# Minibinder design against an Immunity protein 52 domain-containing protein

The target is an Immunity protein 52 domain-containing protein from Archangiaceae, or possibly a single domain of it.

Target sequence: MTTPVLVNVLKAMVLAWDPVFGVVASDELRWALRPERDPRGFAGWLTYVARARGDVPPLPPPVRAEQVEDKGSVMVLAPERLSASNPEHLALGRRVQEALDAKGLLRPVLS

Starting binder sequence: MSRRERRLLALAAELIAEGDDPDDIAIRNFPRRGDRPTVVEIRVAELREALRRGAEAALDLLAHGAIRPVRSPDDQYRR

Predicted structure:
């Protein structure tokens, strides 16, 4: 499908809004990766972290990272849509999420 | 129109052309504006529909749509 198109839409929104964090995911994936009351970000199919938050650590295959000018990095967790119904996708999301959490990159926007 | 807005329109047109599923995907950006963080949220289905209406509707959605304050830490990533 649409991974390259959605990567480019997310990049365009990053340039327009200059966010600290961005994510592309279904609601089902969001709910599967973070408990309802956890204020931290989650590792969605496409995940953007601003450079000001810190550097993105090495991440496991098949995760790829792309720069958005000098603003930050978009992480593409898989070349296909990440689905909450796929156990391999959930395991990948949790691993990426743990790596980003360890660096504080998913800390709540409010804090 | 800015270069970035023109680029967004071209990309969104490709999204319509691909025309496949999933209507529940959301694109969320968390800029810090004012006293509280906000979220800019656009659903893929909303963007497709705005593009069918025209370039002005799509740009309006991308610029001004779906901006909501985050009400509490527990609500930061909720719908």

All structures and binding outcomes here are computed predictions, and none has been checked by experiment.

## 1. p.Leu62Pro

Leu62, in the binder's third helix, only grazes target Trp17. The proline mutant is predicted to bind more weakly than the starting design, which remains the current lead. Its placement on the target is too uncertain to assign contacts. Proline lacks the backbone NH used in helical hydrogen bonds, so it may disturb the binder's own fold.

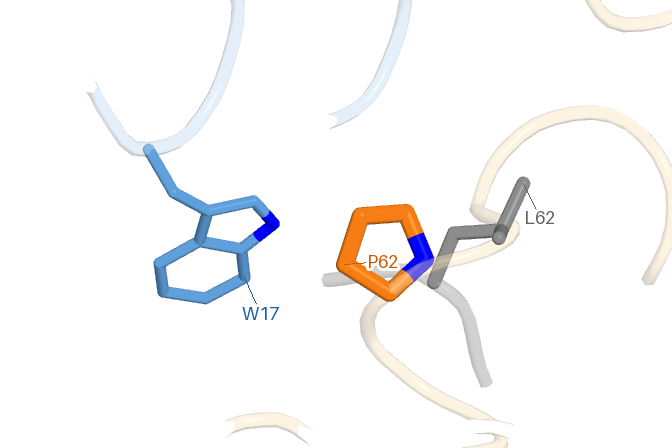
The p.Leu62Pro site, with the old side chain in gray, the new one in orange and target Trp17 in blue. In every panel, a dashed line is a polar contact in that particular model; a bond that most other predictions lack is treated as absent in the text.

## 2. p.Pro22Ser

Binder Pro22 sits in a loop and rests against target Arg81. Serine is expected to leave affinity about the same and is not kept. It just brushes target Thr2, probably because it is too small to cover much surface. Elsewhere, binder Leu11 reaches target Val5, and binder Glu18 hydrogen-bonds to the backbone of target Met1.

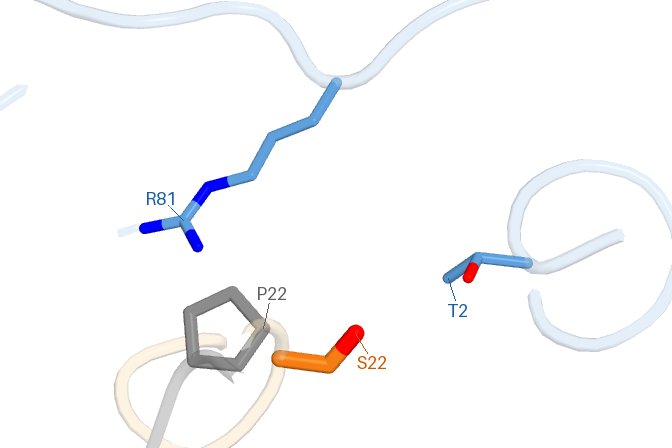
The p.Pro22Ser replacement beside target Thr2 and Arg81.

## 3. p.Pro37Val

Pro37, in a binder loop, lies against target Leu110. The predicted effect of valine is positive, and this mutant becomes the current lead. Val37 contacts target Val109. Its branched hydrocarbon side chain may fit the target's nonpolar C-terminal stretch better, or removing the proline ring may let the loop settle.

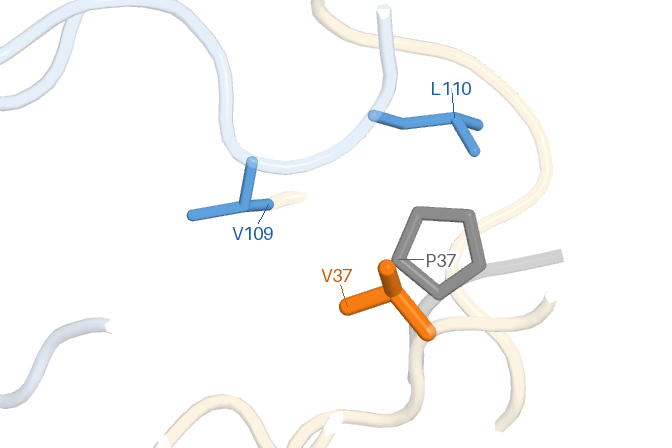
Target Val109 and Leu110 at the p.Pro37Val site.

## 4. p.Arg28Pro

In the binder's first strand, Arg28 pairs its backbone with that of target Val23 and forms a salt bridge with target Asp27. Proline is predicted to destabilize the complex and is discarded. The binder docks differently, and Pro28 makes no lasting contact. A likely cause is that proline offers neither a backbone NH for strand pairing nor a positive charge.

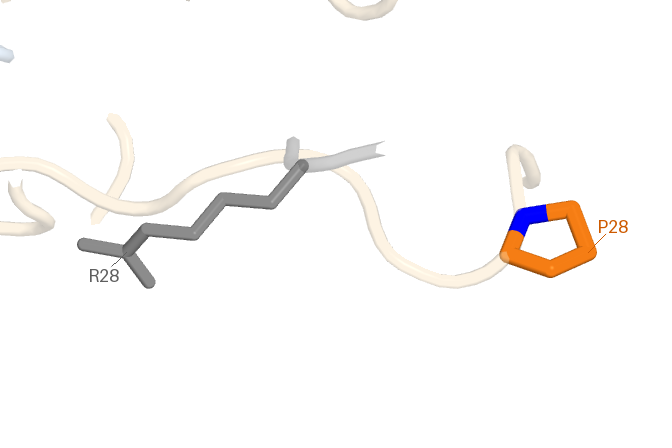
The p.Arg28Pro site, with the previous binder superimposed on the new pose and no target residue near enough to draw.

## 5. p.Leu62Ala

In the current lead, binder Leu62 touches target Met13 and hydrogen-bonds through its backbone to target Trp17. Alanine is expected to reduce affinity, so leucine stays. Ala62 hardly reaches Trp17. Despite some gains elsewhere, binder Leu47 loses target Val9, binder Ile67 loses target Trp17, and binder Arg32 loses its hydrogen bond to target Val109. Alanine suits a helix, so this result and the proline result together suggest that leucine's bulk supports the surrounding packing.

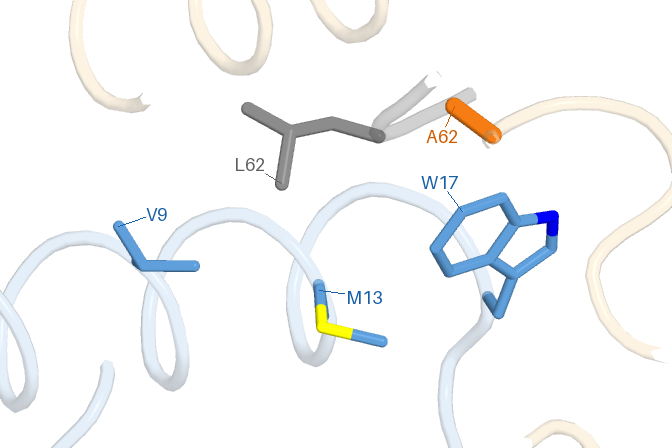
The p.Leu62Ala replacement with target Val9, Met13 and Trp17.

## 6. p.Ser72Thr

Binder loop residue Ser72 makes only glancing contact with target Leu110. The threonine mutant scores about level with the current lead and is not adopted. Thr72 is just as marginal, so its extra methyl group apparently finds little to cover. Binder Arg79 picks up a contact with target Trp31.

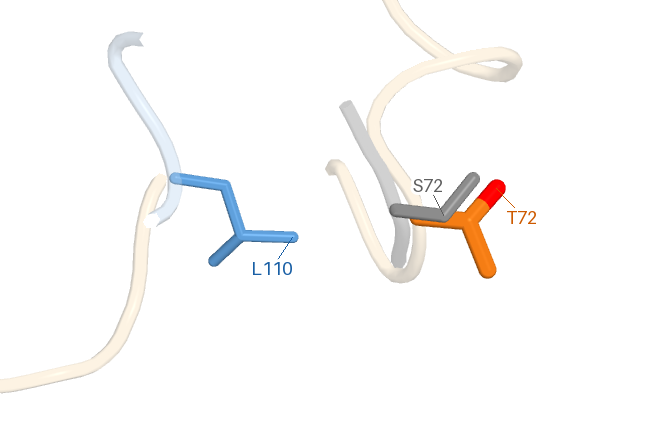
The p.Ser72Thr site next to target Leu110.

## 7. p.Leu9Ile

Leu9, in the binder's first helix, has no persistent contact with the target. The predicted effect of isoleucine is neutral, and the current lead stands. Ile9 does not engage the target either, which probably explains why exchanging these similar side chains matters so little.

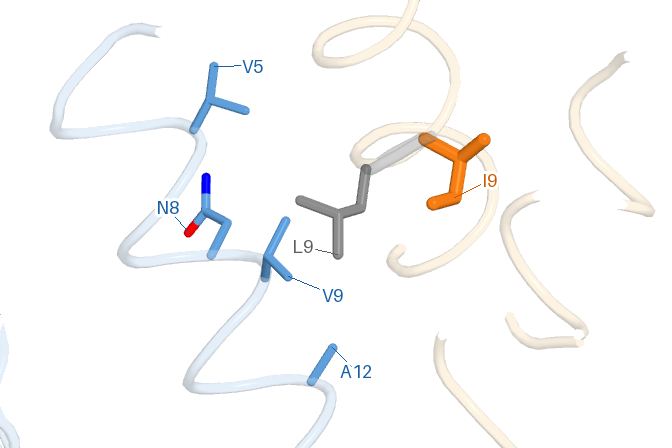
The p.Leu9Ile replacement, shown with target Val5, Asn8, Val9 and Ala12.

## 8. p.Phe30Leu

Phe30, in the binder's first strand, makes backbone-to-backbone hydrogen bonds with target Val20 and Phe21 and nestles against target Phe21 and Val109. The leucine mutant scores below the current lead and is dropped. Leu30 keeps the backbone bond to Phe21 but lies against target Met13, Pro19 and Gly22. The binder shifts, gaining contact with target Val5 while its Ile42, Leu47 and Ile67 lose their nonpolar partners. Leucine seems to favor a different niche, pulling the strand out of position.

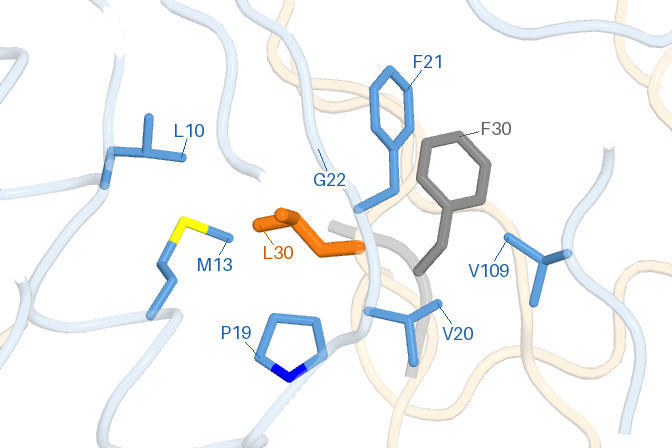
The p.Phe30Leu site among target residues including Met13, Pro19, Val20, Phe21 and Val109.

## 9. p.Pro31Met

Binder Pro31, in the loop after the first strand, touches target Trp17. With methionine, the binder is predicted to bind about as tightly, and proline is retained. Met31 spans target Trp17 and Pro19, and binder Arg33 gains a hydrogen bond to the target backbone. Binder Arg32 and Gln76 lose theirs, so the changes may cancel.

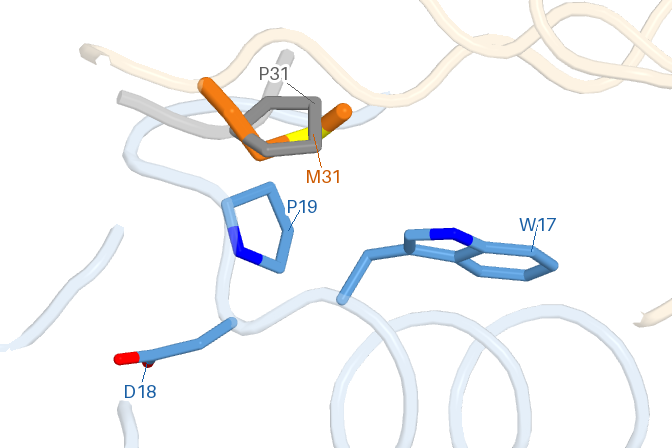
Target Trp17, Asp18 and Pro19 near the p.Pro31Met replacement.

## 10. p.Phe30Ile

Binder Phe30 pairs with the backbone of target Val20 and Phe21 and contacts target Phe21 and Val109. Isoleucine is expected to make little difference to affinity and is not carried forward. Ile30 gives up the packing against Phe21 but, unlike leucine, preserves the full backbone pairing and the Val109 contact. Holding the strand in place therefore appears to matter more than having an aromatic ring.

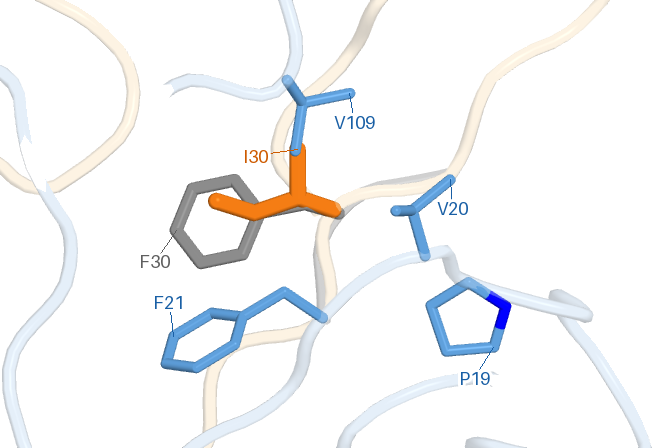
The p.Phe30Ile replacement with target Pro19, Val20, Phe21 and Val109.

## 11. p.Tyr77Phe

In the binder's C-terminal loop, Tyr77 lies against target Phe21, Arg30, Gly41 and Phe42. Phenylalanine is predicted to leave the complex about as stable, so the current lead is unchanged. Phe77 touches the same residues, suggesting that the ring does the work and the hydroxyl adds little.

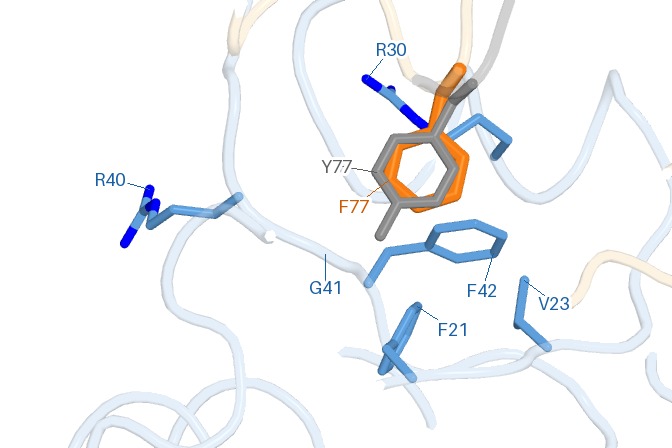
The p.Tyr77Phe site with target residues including Phe21, Arg30, Gly41 and Phe42.

## 12. p.Ala26Gln

Ala26, in the binder's first strand, pairs with the backbone of target Ala25. The glutamine mutant scores roughly even with the current lead and is set aside. Gln26 keeps the same pairing, which presumably depends little on this side chain. Elsewhere, binder Ile25 meets target Ser26, and binder Tyr77 meets target Trp31.

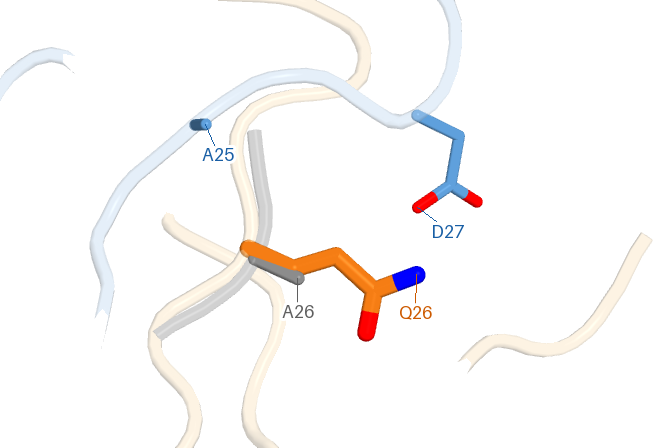
Target Ala25 and Asp27 beside the p.Ala26Gln replacement.

## 13. p.Asn29Leu

Asn29, in the same binder strand, sits against target Met13 and Pro19. Leucine brings no clear change in predicted affinity, and asparagine stays. Leu29 keeps those neighbors and adds target Trp17, as suits a nonpolar side chain. Binder Arg4 gains target Ala16, but binder Leu47 loses target Val9, which may offset the benefit.

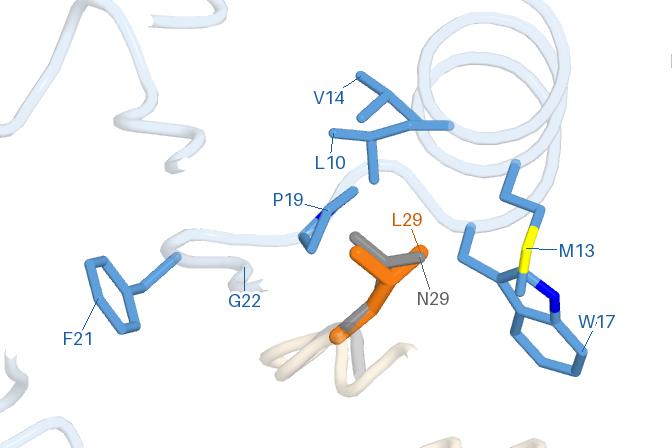
The p.Asn29Leu site among target residues including Met13, Trp17 and Pro19.

## 14. p.Gln76Leu

Binder Gln76, in the C-terminal loop, hydrogen-bonds to the backbone of target Pro39 and Val109 and also leans on Val109. Leucine is expected to enhance affinity, making p.Pro37Val/p.Gln76Leu the current lead. Leu76 gives up those hydrogen bonds and rests on target Pro39. Covering the nonpolar proline ring may be worth more than polar bonds that must compete with water.

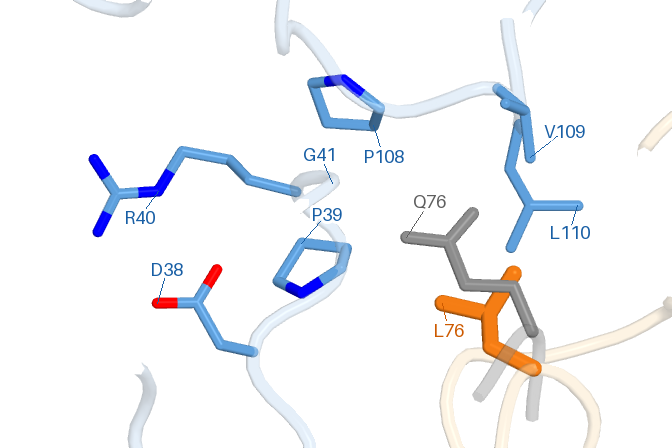
The p.Gln76Leu replacement with target Asp38 to Gly41 and Pro108 to Leu110.

## 15. p.Pro22Ile

Binder loop residue Pro22 still contacts target Arg81. The isoleucine mutant is predicted to bind more tightly and takes over as the current lead. Ile22 lies against target Thr2 and Trp45. Binder Leu11, Glu14 and Leu15 gain contacts with target Val9, Val5 and Leu6, respectively, although binder Asp21 and Leu47 lose contacts. Serine also removes the proline yet is neutral in the starting design, so the gain probably comes from isoleucine's nonpolar bulk.

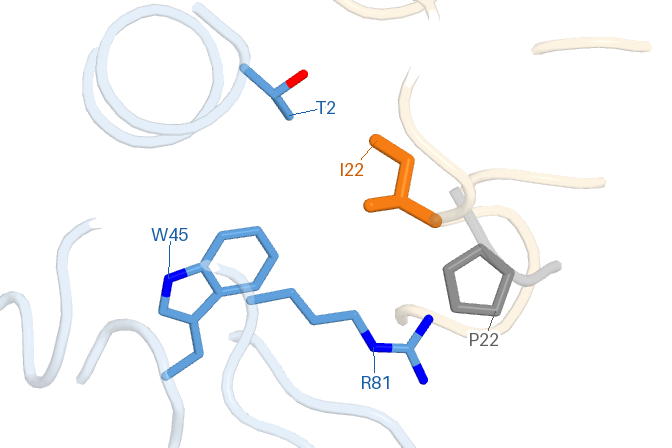
Target Thr2, Trp45 and Arg81 around the p.Pro22Ile site.

## 16. p.Glu18Leu

Glu18, in the loop after the binder's first helix, hydrogen-bonds to the backbone of target Met1 and touches target Met1 and Thr2. Leucine is predicted to destabilize the complex severely and is rejected. Leu18 contacts target Met1, Thr2 and Val5, but its side chain cannot form the hydrogen bond. Binder Asp20 also loses its bond to target Thr2, and binder Ile22 leaves target Trp45. Glutamate probably anchors this whole loop at the target's N-terminus.

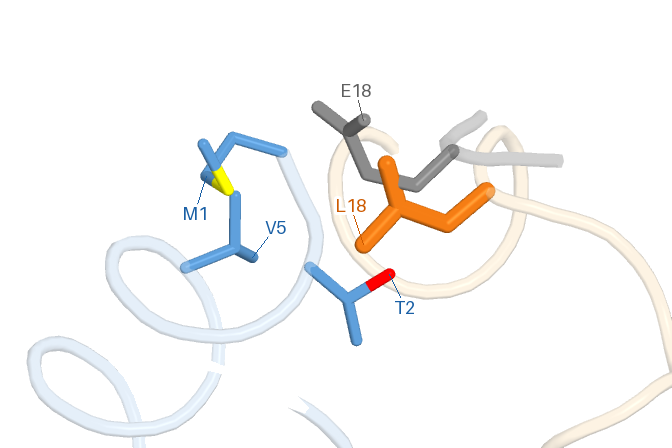
The p.Glu18Leu replacement beside target Met1, Thr2 and Val5.

## 17. p.Leu11Phe

Leu11, in the binder's first helix, contacts Asn8 and Val9 in a target helix. For phenylalanine the predicted effect is negative, and leucine is kept. Phe11 touches Asn8 but no longer Val9. The larger, flat ring may fit poorly between the helices.

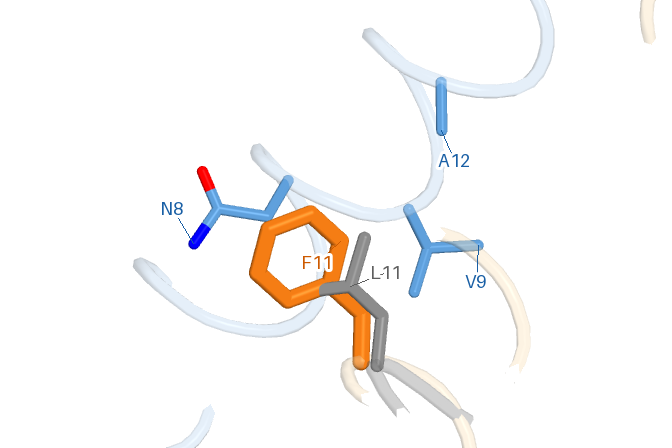
The p.Leu11Phe site with target Asn8, Val9 and Ala12.

## Final design

The best design overall is p.Pro22Ile/p.Pro37Val/p.Gln76Leu, which is predicted to bind far more tightly than the starting design and has a confidently modelled interface.

Final binder sequence: MSRRERRLLALAAELIAEGDDIDDIAIRNFPRRGDRVTVVEIRVAELREALRRGAEAALDLLAHGAIRPVRSPDDLYRR

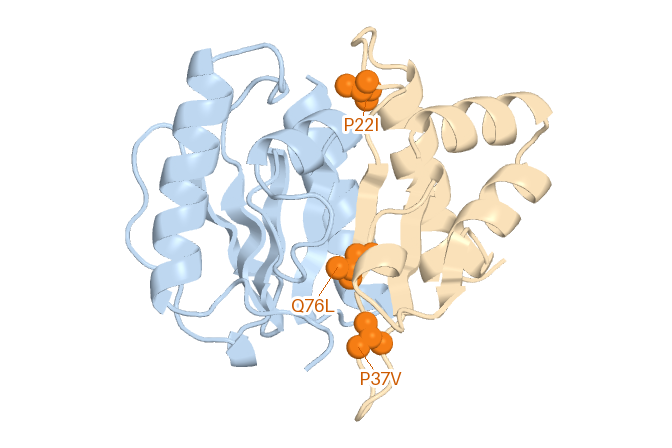
The final complex, with the target in pale blue, the binder in pale orange and the side chains changed by p.Pro22Ile/p.Pro37Val/p.Gln76Leu as orange spheres.

## What this target wants from a binder

The predictions favor a binder strand whose residues 26, 28 and 30 pair with the target backbone between Val20 and Ala25. On the binder, position 26 accepts alanine or glutamine, position 28 suits arginine facing target Asp27, and position 30 takes phenylalanine or isoleucine.

Around this strand, they favor aliphatic binder side chains: Ile22 by target Trp45, Val37 by target Val109 and Leu110, and Leu76 on target Pro39, with leucine retained at 11 and 62. Either tyrosine or phenylalanine serves at binder position 77. Binder position 18 favors a hydrogen-bonding glutamate toward target Met1.

In the binder, the predictions argue against proline at 28 or 62, alanine at 62, phenylalanine at 11, leucine at 30 and, above all, leucine at 18. Added nonpolar surface appears to help only where it fits without disturbing the strand pairing or the polar anchor.